User: A tryptophan in a helix stands out at this site on the target, a nuclear transport factor 2 family protein from Phenylobacterium sp. How does an antibody Fv meet it?

Target sequence: MPSQDDTRLTLERYAAAWLKGDLPTLSALYADDIVFTYLGQHGLAGRHEGKPRALAALAEFTRRTGRRLKAVTDVMAGPNLGALVVREAMGPDAVEVTRVLVYTVRGGLMRTCTIYDEDPALIDRLVGDKPL

Starting Fv: VH: QVQLQQSDAELVKPGASVKISCKASGYTFTNDEAHWAKQKPEQGLEWIGYILIDDGSTKYNEKFKGKATLTADKSSSTAYMQLNSLTSEDSAVYFCKRDDIDHWGQGTTLTVSS VL: DIQMTQSPASLSVSVGETVTITCRASENIQFDLAWYQQKQGKSPQLLVYAIGFLADGVPSRFSGSGSGTQYSLKINSLQSEDFGSYYCQHDGGYPWTFGGGTRLEIK

Backbone model:
């Protein structure tokens, strides 16, 4: 049975990899069948199924928004579900926003990620309408 | 199809000003950023700044404040960069990049000679 | 401002060789690292964004890697069309900053 300690460790490893730009570790923590879901009304919104597509969507989001992780303010972990609460700087003016990333975790791997934004209108504007 | 066309090479005297253009064609953009960069021969690129085509808002590298002035004409999808008080240090190739299409213009060579 | 230190400045190699170009950032830039190719007399062309993601149409012989402050572009089995200059770029905030470039020449 998964435990909240195992889920917490997985999220902590992911957060550390994110902070230092450790793409190999970040990628290794994704399940092959991971599903990333962006909410909002922009070109990257919706479900991105499978590791190659999820990583491509993540890279495009990063490039379009210029996002920079400033802090991981909380790591929340249950036995199968966890969340990262983060502060990120976005766009050319480095506007800081809170984001909540909710994951399902099984076997030390992330299976789904849904991303909740404090300011969805800002994200929509920065990402634009161009699909992946 | 989608093209970025910059204005022709310029040969100018020290102390003059020049205005370089960058026109996008073949696509209508929303929230289009036009970035400018300087490249001296056999050297790296330096970012000058950008302008949002739609509303004319700008951001400059501190190094180029007072040297460069960015403007835009939304109706023609054209960005402009004016360079003032030219010296030989301004001789370079200048590129525009339209961020929405992730393309660079062909470059505009500026030669400042006495 | 973030400084990008690129090495080597030039490299003479033969078709079929594998080359590695390196770039050091003055501070952690997370994923905000791109690579450009520039042929003589032409504009830069994006090769790699977000450390290791190939731009559209870029052959798989190109790969990017790195984390924190140390980054690399690798070209496996060099082809004749790969000769030119290469630049790394920090693109996560302003000002954008570029490495000094690497000129890749035929031996």
């Amino acid at each position: 049975m998964p435990s909240q300690d195992d889920t917490r460790l997985t999220l902590e490893r992911y957060a550390a990899a994110w902070l230092k730009g450790d793409l190999p570790t970040l990628s290794a923590l994704y399940a092959d069948d991971i599903v990333f879901t962006y909410l909002g009304q922009h070109g990257l919104a919706g479900r991105h199924e499978g590791k190659p597509r999820a990583l491509a969507a993540l890279a495009e989001f990063t490039r379009r928004t210029g996002r920079r992780l400033k802090a991981v303010t909380d790591v929340m972990a249950g036995p199968n579900l966890g969340a990262l609460v983060v502060r990120e700087a976005m766009g050319p003016d480095a506007v800081e926003v809170t984001r909540v990333l909710v994951y399902t975790v099984r076997g030390g791997l992330m299976r789904t990620c849904t991303i909740y934004d404090e300011d969805p209108a800002l994200i929509d504007r920065l990402v634009g309408d161009k699909p992946l | 199809q989608v093209q970025l066309q910059q204005s022709d090479a310029e040969l100018v005297k020290p102390g003059a000003s020049v205005k370089i253009s960058c026109k996008a064609s073949g696509y209508t953009f929303t929230n289009d950023e036009a970035h400018w960069a300087k490249q001296k021969p056999e050297q790296g690129l330096e970012w000058i700044g950008y302008i949002l085509i739609d509303d004319g808002s700008t951001k400059y590298n501190e190094k180029f404040k007072g040297k460069a002035t960015l403007t835009a004409d939304k109706s023609s999808s054209t960005a402009y960069m004016q360079l003032n008080s030219l010296t030989s240090e301004d001789s370079a190739v200048y590129f525009c990049k339209r961020d929405d299409i992730d393309h660079w213009g062909q470059g505009t060579t500026l030669t400042v000679s006495s | 401002d973030i400084q990008m230190t690129q090495s080597p400045a030039s490299l003479s190699v033969s078709v079929g060789e594998t080359v590695t170009i390196t770039c050091r950032a003055s501070e952690n830039i997370q994923f905000d690292l791109a690579w450009y190719q520039q042929k003589q007399g032409k504009s830069p062309q994006l090769l790699v964004y977000a450390i290791g993601f190939l731009a559209d149409g870029v052959p798989s012989r190109f790969s990017g890697s790195g984390s924190g402050t140390q980054y690399s572009l690798k070209i496996n089995s060099l082809q004749s069309e790969d000769f030119g200059s290469y630049y790394c770029q920090h693109d996560g905030g302003y000002p954008w900053t570029f490495g000094g470039g690497t000129r890749l020449e035929i031996k």

Reply: That tryptophan is W18, and it lies against L:F31 of the light chain. H: and L: mark the binder's heavy and light chains, each numbered sequentially, while target residues have no prefix. All structures and binding outcomes here are computed predictions, not laboratory measurements. Each design is compared with the parent, the best design so far.

User: What does H:N31Q do in CDR-H1?

Reply: It is predicted to weaken binding greatly. The asparagine hydrogen-bonds to the backbone of R125, whereas glutamine only grazes D129. The extra methylene probably puts the amide out of register. H:K97 and H:R98 also end up near like charges, R63 and K130.

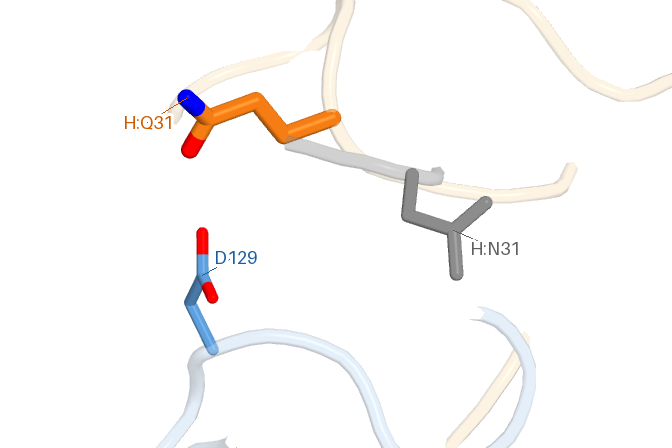
H:N31Q near D129, with the old side chain in gray, the new one in orange and target residues in blue. These views use one predicted model apiece and draw its polar contacts as dashes; the text goes by what most predictions agree on, which may be fewer bonds.

User: And L:N28Y in CDR-L1?

Reply: Predicted affinity is lower. Tyrosine still rests against K20, but the asparagine's hydrogen bond to the L19 backbone disappears, as does a backbone bond to R68. A small amide seems better suited to this exposed stretch of target backbone than a ring.

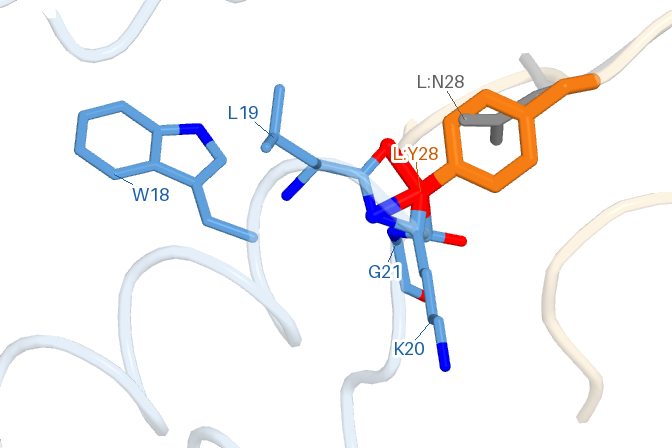
L:N28Y beside W18, L19, K20 and G21.

User: What about L:Q30F+L:G92N?

Reply: The predicted effect is strongly negative. In the parent, L:Q30 lies against L19 and L69 and hydrogen-bonds to their backbones, while L:G92 in CDR-L3 brushes G66. The mutant cannot be placed reliably, so its contacts are unknown. A phenylalanine side chain cannot make those hydrogen bonds, but neither mutation can be blamed alone.

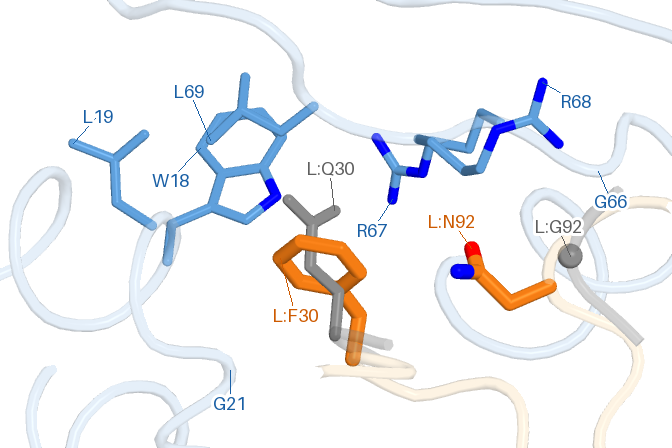
L:Q30F+L:G92N with W18, L19, G66, R68 and L69.

User: How does L:I51L+L:Y94R fare?

Reply: Predicted affinity is essentially unchanged. Leucine in CDR-L2 skims G21 as isoleucine did, and L23 too. Arginine in CDR-L3 takes over tyrosine's contact with P92, plausibly through its aliphatic stem. New hydrogen bonds from H:N31 to D129 and H:K59 to the P92 backbone may be offset by H:R98 approaching K130. The parent stays.

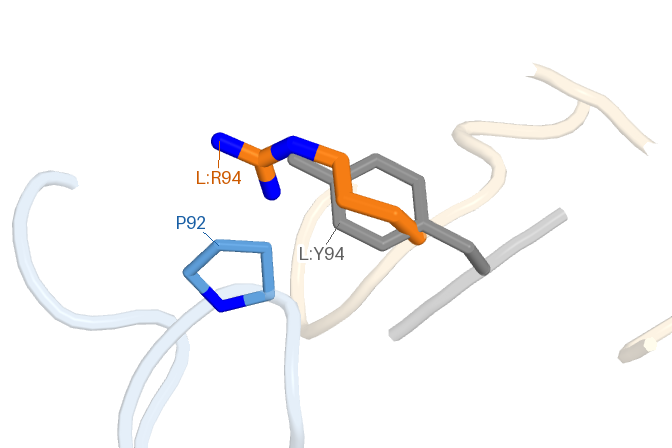
L:Y94R next to P92.

User: What happens with L:F31Y?

Reply: It is predicted to weaken binding sharply. The phenylalanine sits among W18, G21, L23 and L26, and with tyrosine no dependable pose emerges. Such a nonpolar patch may poorly accommodate a hydroxyl, though there are no new contacts to confirm this.

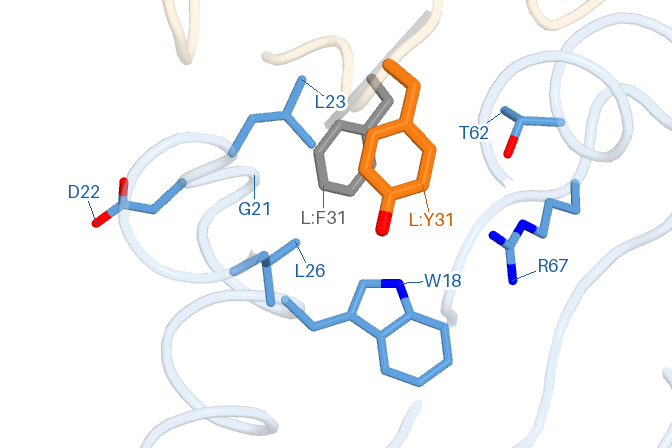
L:F31Y among W18, G21, L23 and L26.

User: And H:Y50F in CDR-H2?

Reply: The predicted effect is neutral. Either ring lies against P92, suggesting that the hydroxyl adds little there. H:K97 moves close to R63 without an evident net cost, and the parent is kept.

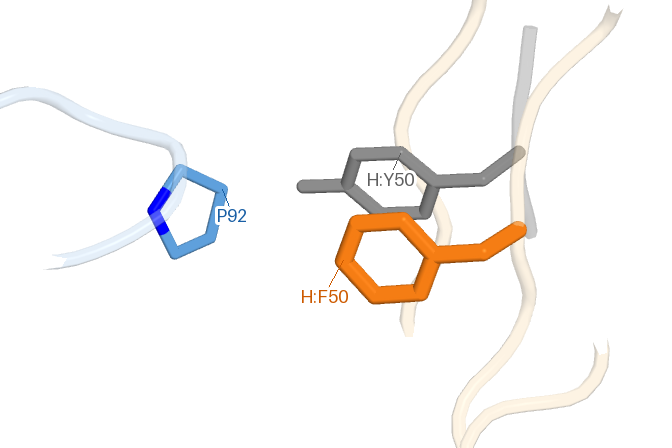
H:Y50F next to P92.

User: What does H:F29Y do in CDR-H1?

Reply: It is predicted to strengthen binding. Phenylalanine has no consistent target contact, whereas tyrosine lies along D129, K130 and P131 near the target's C-terminus. Neighboring H:T30 gains a backbone hydrogen bond to D129. The more polar ring may favor a pose that engages this charged tail, even with H:K97 near R63. This design becomes the parent.

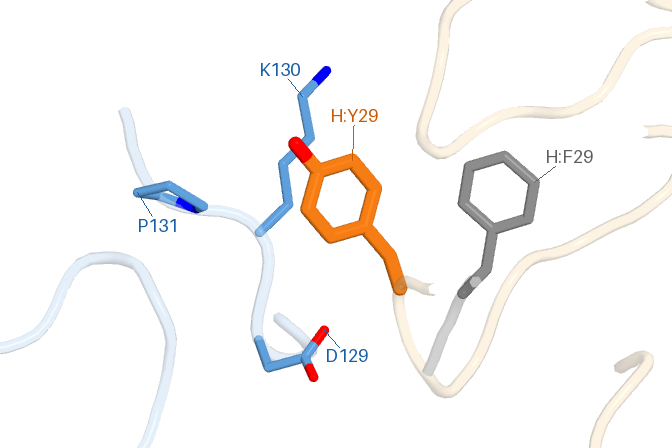
H:F29Y with D129, K130 and P131, the old binder overlaid on the new pose.

User: What about L:G52L in CDR-L2?

Reply: Predicted affinity is much lower. Glycine only brushes L23, and leucine makes fuller contact with it. However, L:Q30 loses both its hydrogen bond and its packing with L19, and L:N28 loses its backbone bond to R68. The added bulk seems to nudge CDR-L1 out of place.

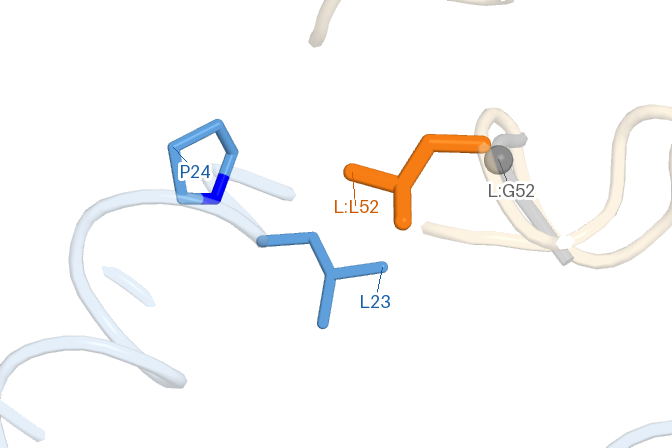
L:G52L beside L23 and P24.

User: How does H:D99M+H:D100Y do in CDR-H3?

Reply: The predicted effect is positive. H:D99 hardly reaches R63, while methionine settles against R64. Tyrosine keeps position 100's backbone hydrogen bond to K130, leans on that lysine and bonds to the D129 backbone. H:D102 and L:D32 gain salt bridges with R63 and R68, respectively, and L:Q30 contacts R68, although H:N31 loses its bond to R125.

The long carbon stems of arginine and lysine offer packing surface, which may explain why larger, neutral residues suit them. The credit belongs to the pair, and both mutations are carried forward.

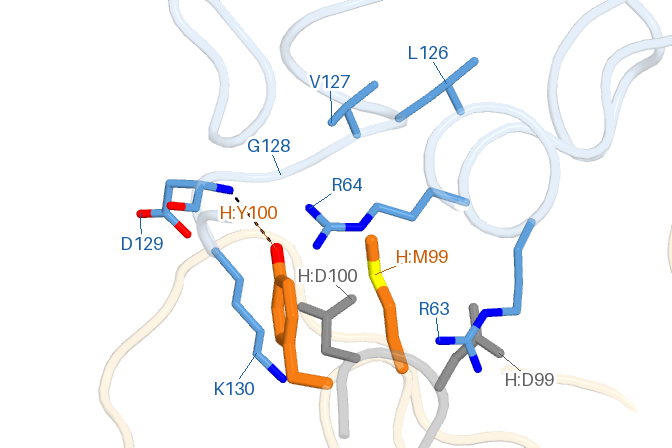
H:D99M+H:D100Y with R63, R64, D129 and K130.

User: And H:Y100D+L:G92N?

Reply: The combination is predicted to weaken binding. Aspartate retains only the backbone bond to K130, giving up tyrosine's packing and its bond to D129. L:N92 rests on R68, which glycine merely grazed, but H:M99 leaves R64, and H:K59 loses its packing on P92 and its salt bridge with D93. This fits a useful role for H:Y100, though the light-chain mutation could also contribute.

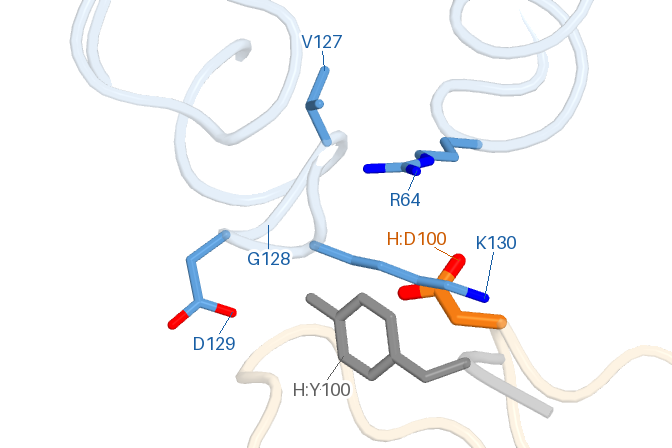
H:Y100D with R64, D129 and K130.

User: What does H:Y29H do?

Reply: Predicted affinity drops. Histidine hydrogen-bonds to D129 and stays against K130, but no longer covers P131. H:N31 regains its bond to R125, and H:Y100 switches its backbone partner from D129 to V127. The smaller ring apparently holds less of the tail.

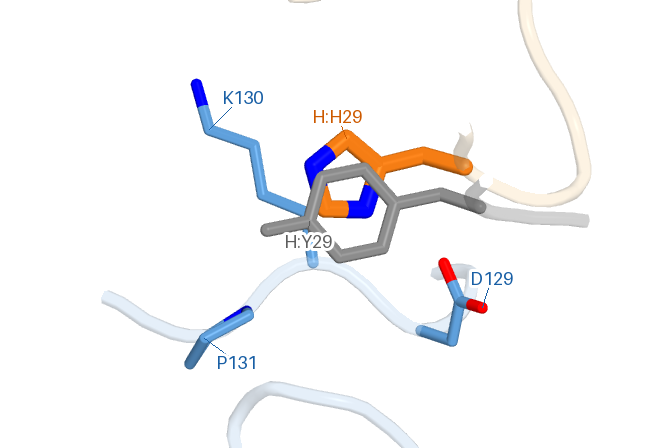
H:Y29H with D129, K130 and P131.

User: And H:Y29F?

Reply: The predicted effect is negative and large. The ring loses steady contact with the target, and H:T30 loses its hydrogen bonds to D129. CDR-H3 gains backbone bonds to R63 and packing on R64, and H:K97 moves away from R63, but these evidently do not compensate. Tyrosine and histidine both engage the tail, so a polar group on the ring probably helps, with tyrosine also supplying reach.

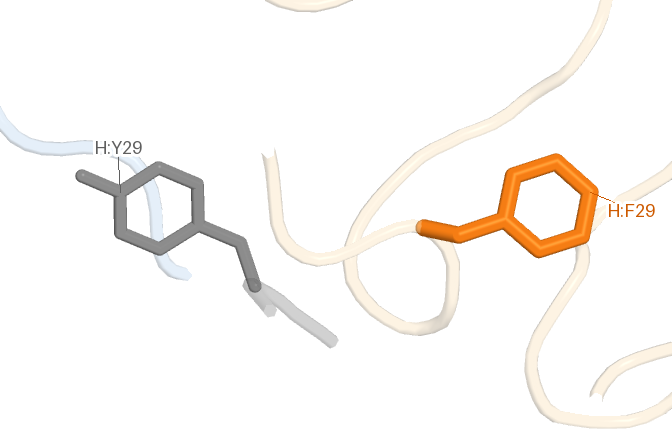
H:Y29F, with the old binder overlaid on the new pose and no target residue close enough to draw.

User: What about H:T30R?

Reply: Predicted affinity stays about the same. Arginine keeps the packing and backbone hydrogen bond with D129, and exchanges threonine's side-chain hydrogen bond for a salt bridge. The trade appears even, perhaps because water competes for both charges. The parent retains threonine.

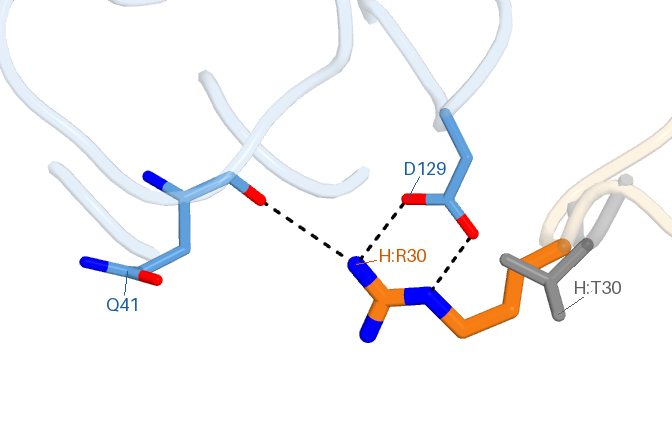
H:T30R with Q41 and D129.

User: How does L:I51F+L:Y94P fare?

Reply: It is predicted to weaken binding. Phenylalanine presses on L23, where isoleucine only skimmed G21, and proline preserves the contact with P92. L:D32 gains contact with G66, but R68 loses its bonds to L:N28, L:D32 and L:H90. Either the larger ring or proline's constrained backbone could be shifting the light-chain loops.

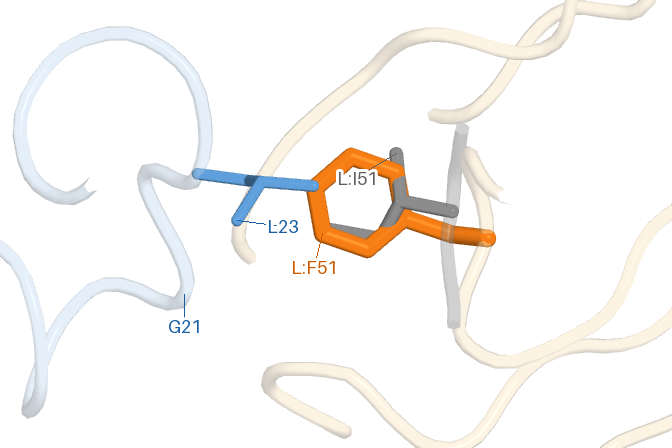
L:I51F beside G21 and L23.

User: And L:G52F?

Reply: Predicted affinity falls steeply. The ring reaches L23 and P24, far more than glycine's light touch, while the salt bridge from L:D32 to R68 is lost. Those contacts alone do not explain so large a drop. Considering leucine as well, this position may lack room or need glycine's backbone flexibility.

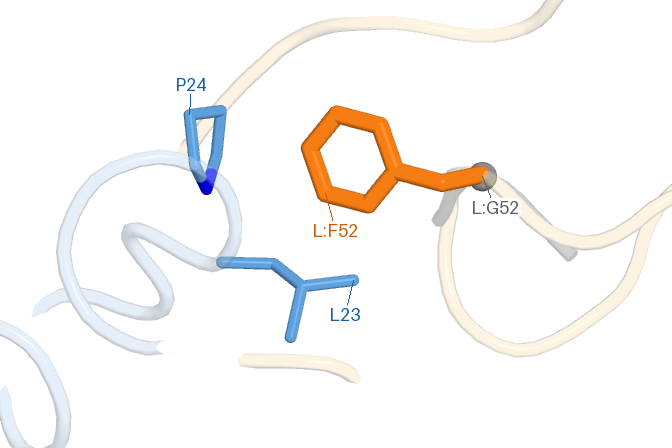
L:G52F beside L23 and P24.

User: What does L:F31Y do on the current parent?

Reply: The predicted effect is again strongly negative. This time there is a pose to read: tyrosine keeps W18, G21 and L26 but trades L23 for T62, and R68 loses its bonds to L:D32 and L:H90. Making room for the hydroxyl probably displaces the ring and its neighbors.

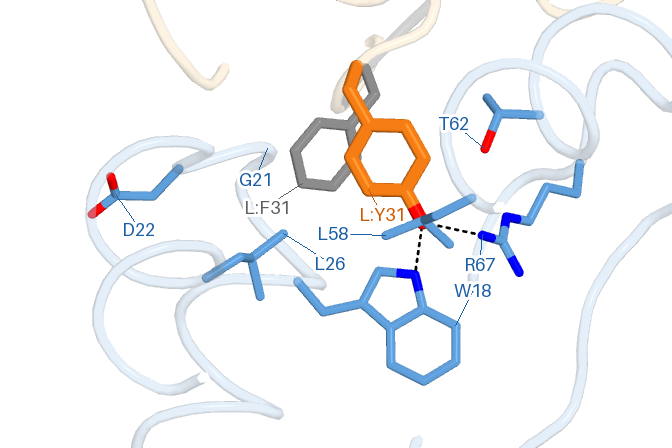
L:F31Y among W18, G21, L26 and T62.

User: What about L:D32N in CDR-L1?

Reply: It is predicted to strengthen binding. Aspartate's salt bridge with R68 gives way to a hydrogen bond from asparagine to the R67 backbone. L:F31 adds contact with D22, L:I51 settles onto G21, and H:K97 is no longer close to R63. Unlike a carboxylate, an amide can donate a hydrogen bond, and it may cost less to bury. This design becomes the parent.

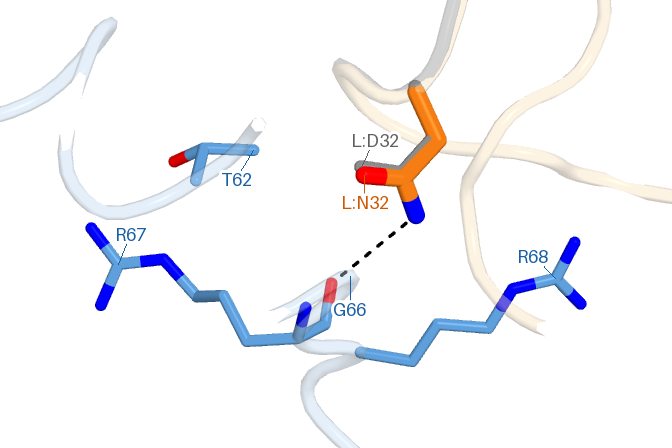
L:D32N with T62, G66, R67 and R68.

User: Which design comes out best overall?

Reply: The one carrying H:F29Y+H:D99M+H:D100Y+L:D32N. Its predicted affinity is far higher than that of the starting Fv, and its interface is modelled with confidence.

Final Fv: VH: QVQLQQSDAELVKPGASVKISCKASGYTYTNDEAHWAKQKPEQGLEWIGYILIDDGSTKYNEKFKGKATLTADKSSSTAYMQLNSLTSEDSAVYFCKRMYIDHWGQGTTLTVSS VL: DIQMTQSPASLSVSVGETVTITCRASENIQFNLAWYQQKQGKSPQLLVYAIGFLADGVPSRFSGSGSGTQYSLKINSLQSEDFGSYYCQHDGGYPWTFGGGTRLEIK

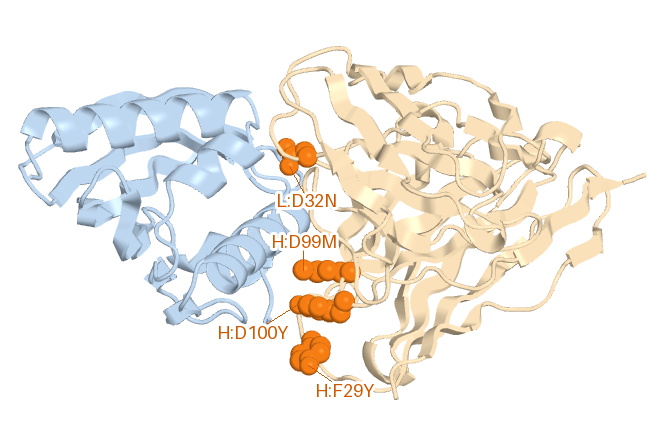
The final complex, with the target in pale blue, the binder in pale orange and side chains that differ from the start as orange spheres.

User: So what does this target want from a binder?

Reply: The predictions favor phenylalanine at L:31 on the nonpolar patch around W18, with L:Y49, L:A50 and L:F53 covering the neighboring helical surface. They favor amides at L:N28, L:Q30 and L:N32, which bond to the backbone of L19, L69 and R67, leaving R68 to L:E27 and L:H90.

On the heavy chain, they favor tyrosine at H:29 against the D129 to P131 tail, along with the pair H:M99 and H:Y100 against R64 and K130, while H:D102 meets R63. There is some latitude at H:30, which accepts threonine or arginine, and at H:50, where tyrosine or phenylalanine serves against P92.

The predictions argue against a hydroxyl on the L:31 ring, bulk at L:G52, a ring replacing L:N28 and, at least in the starting design, a longer amide at H:31. An added contact or salt bridge is no guarantee of higher predicted affinity, especially if it disturbs the hydrogen bonds around it.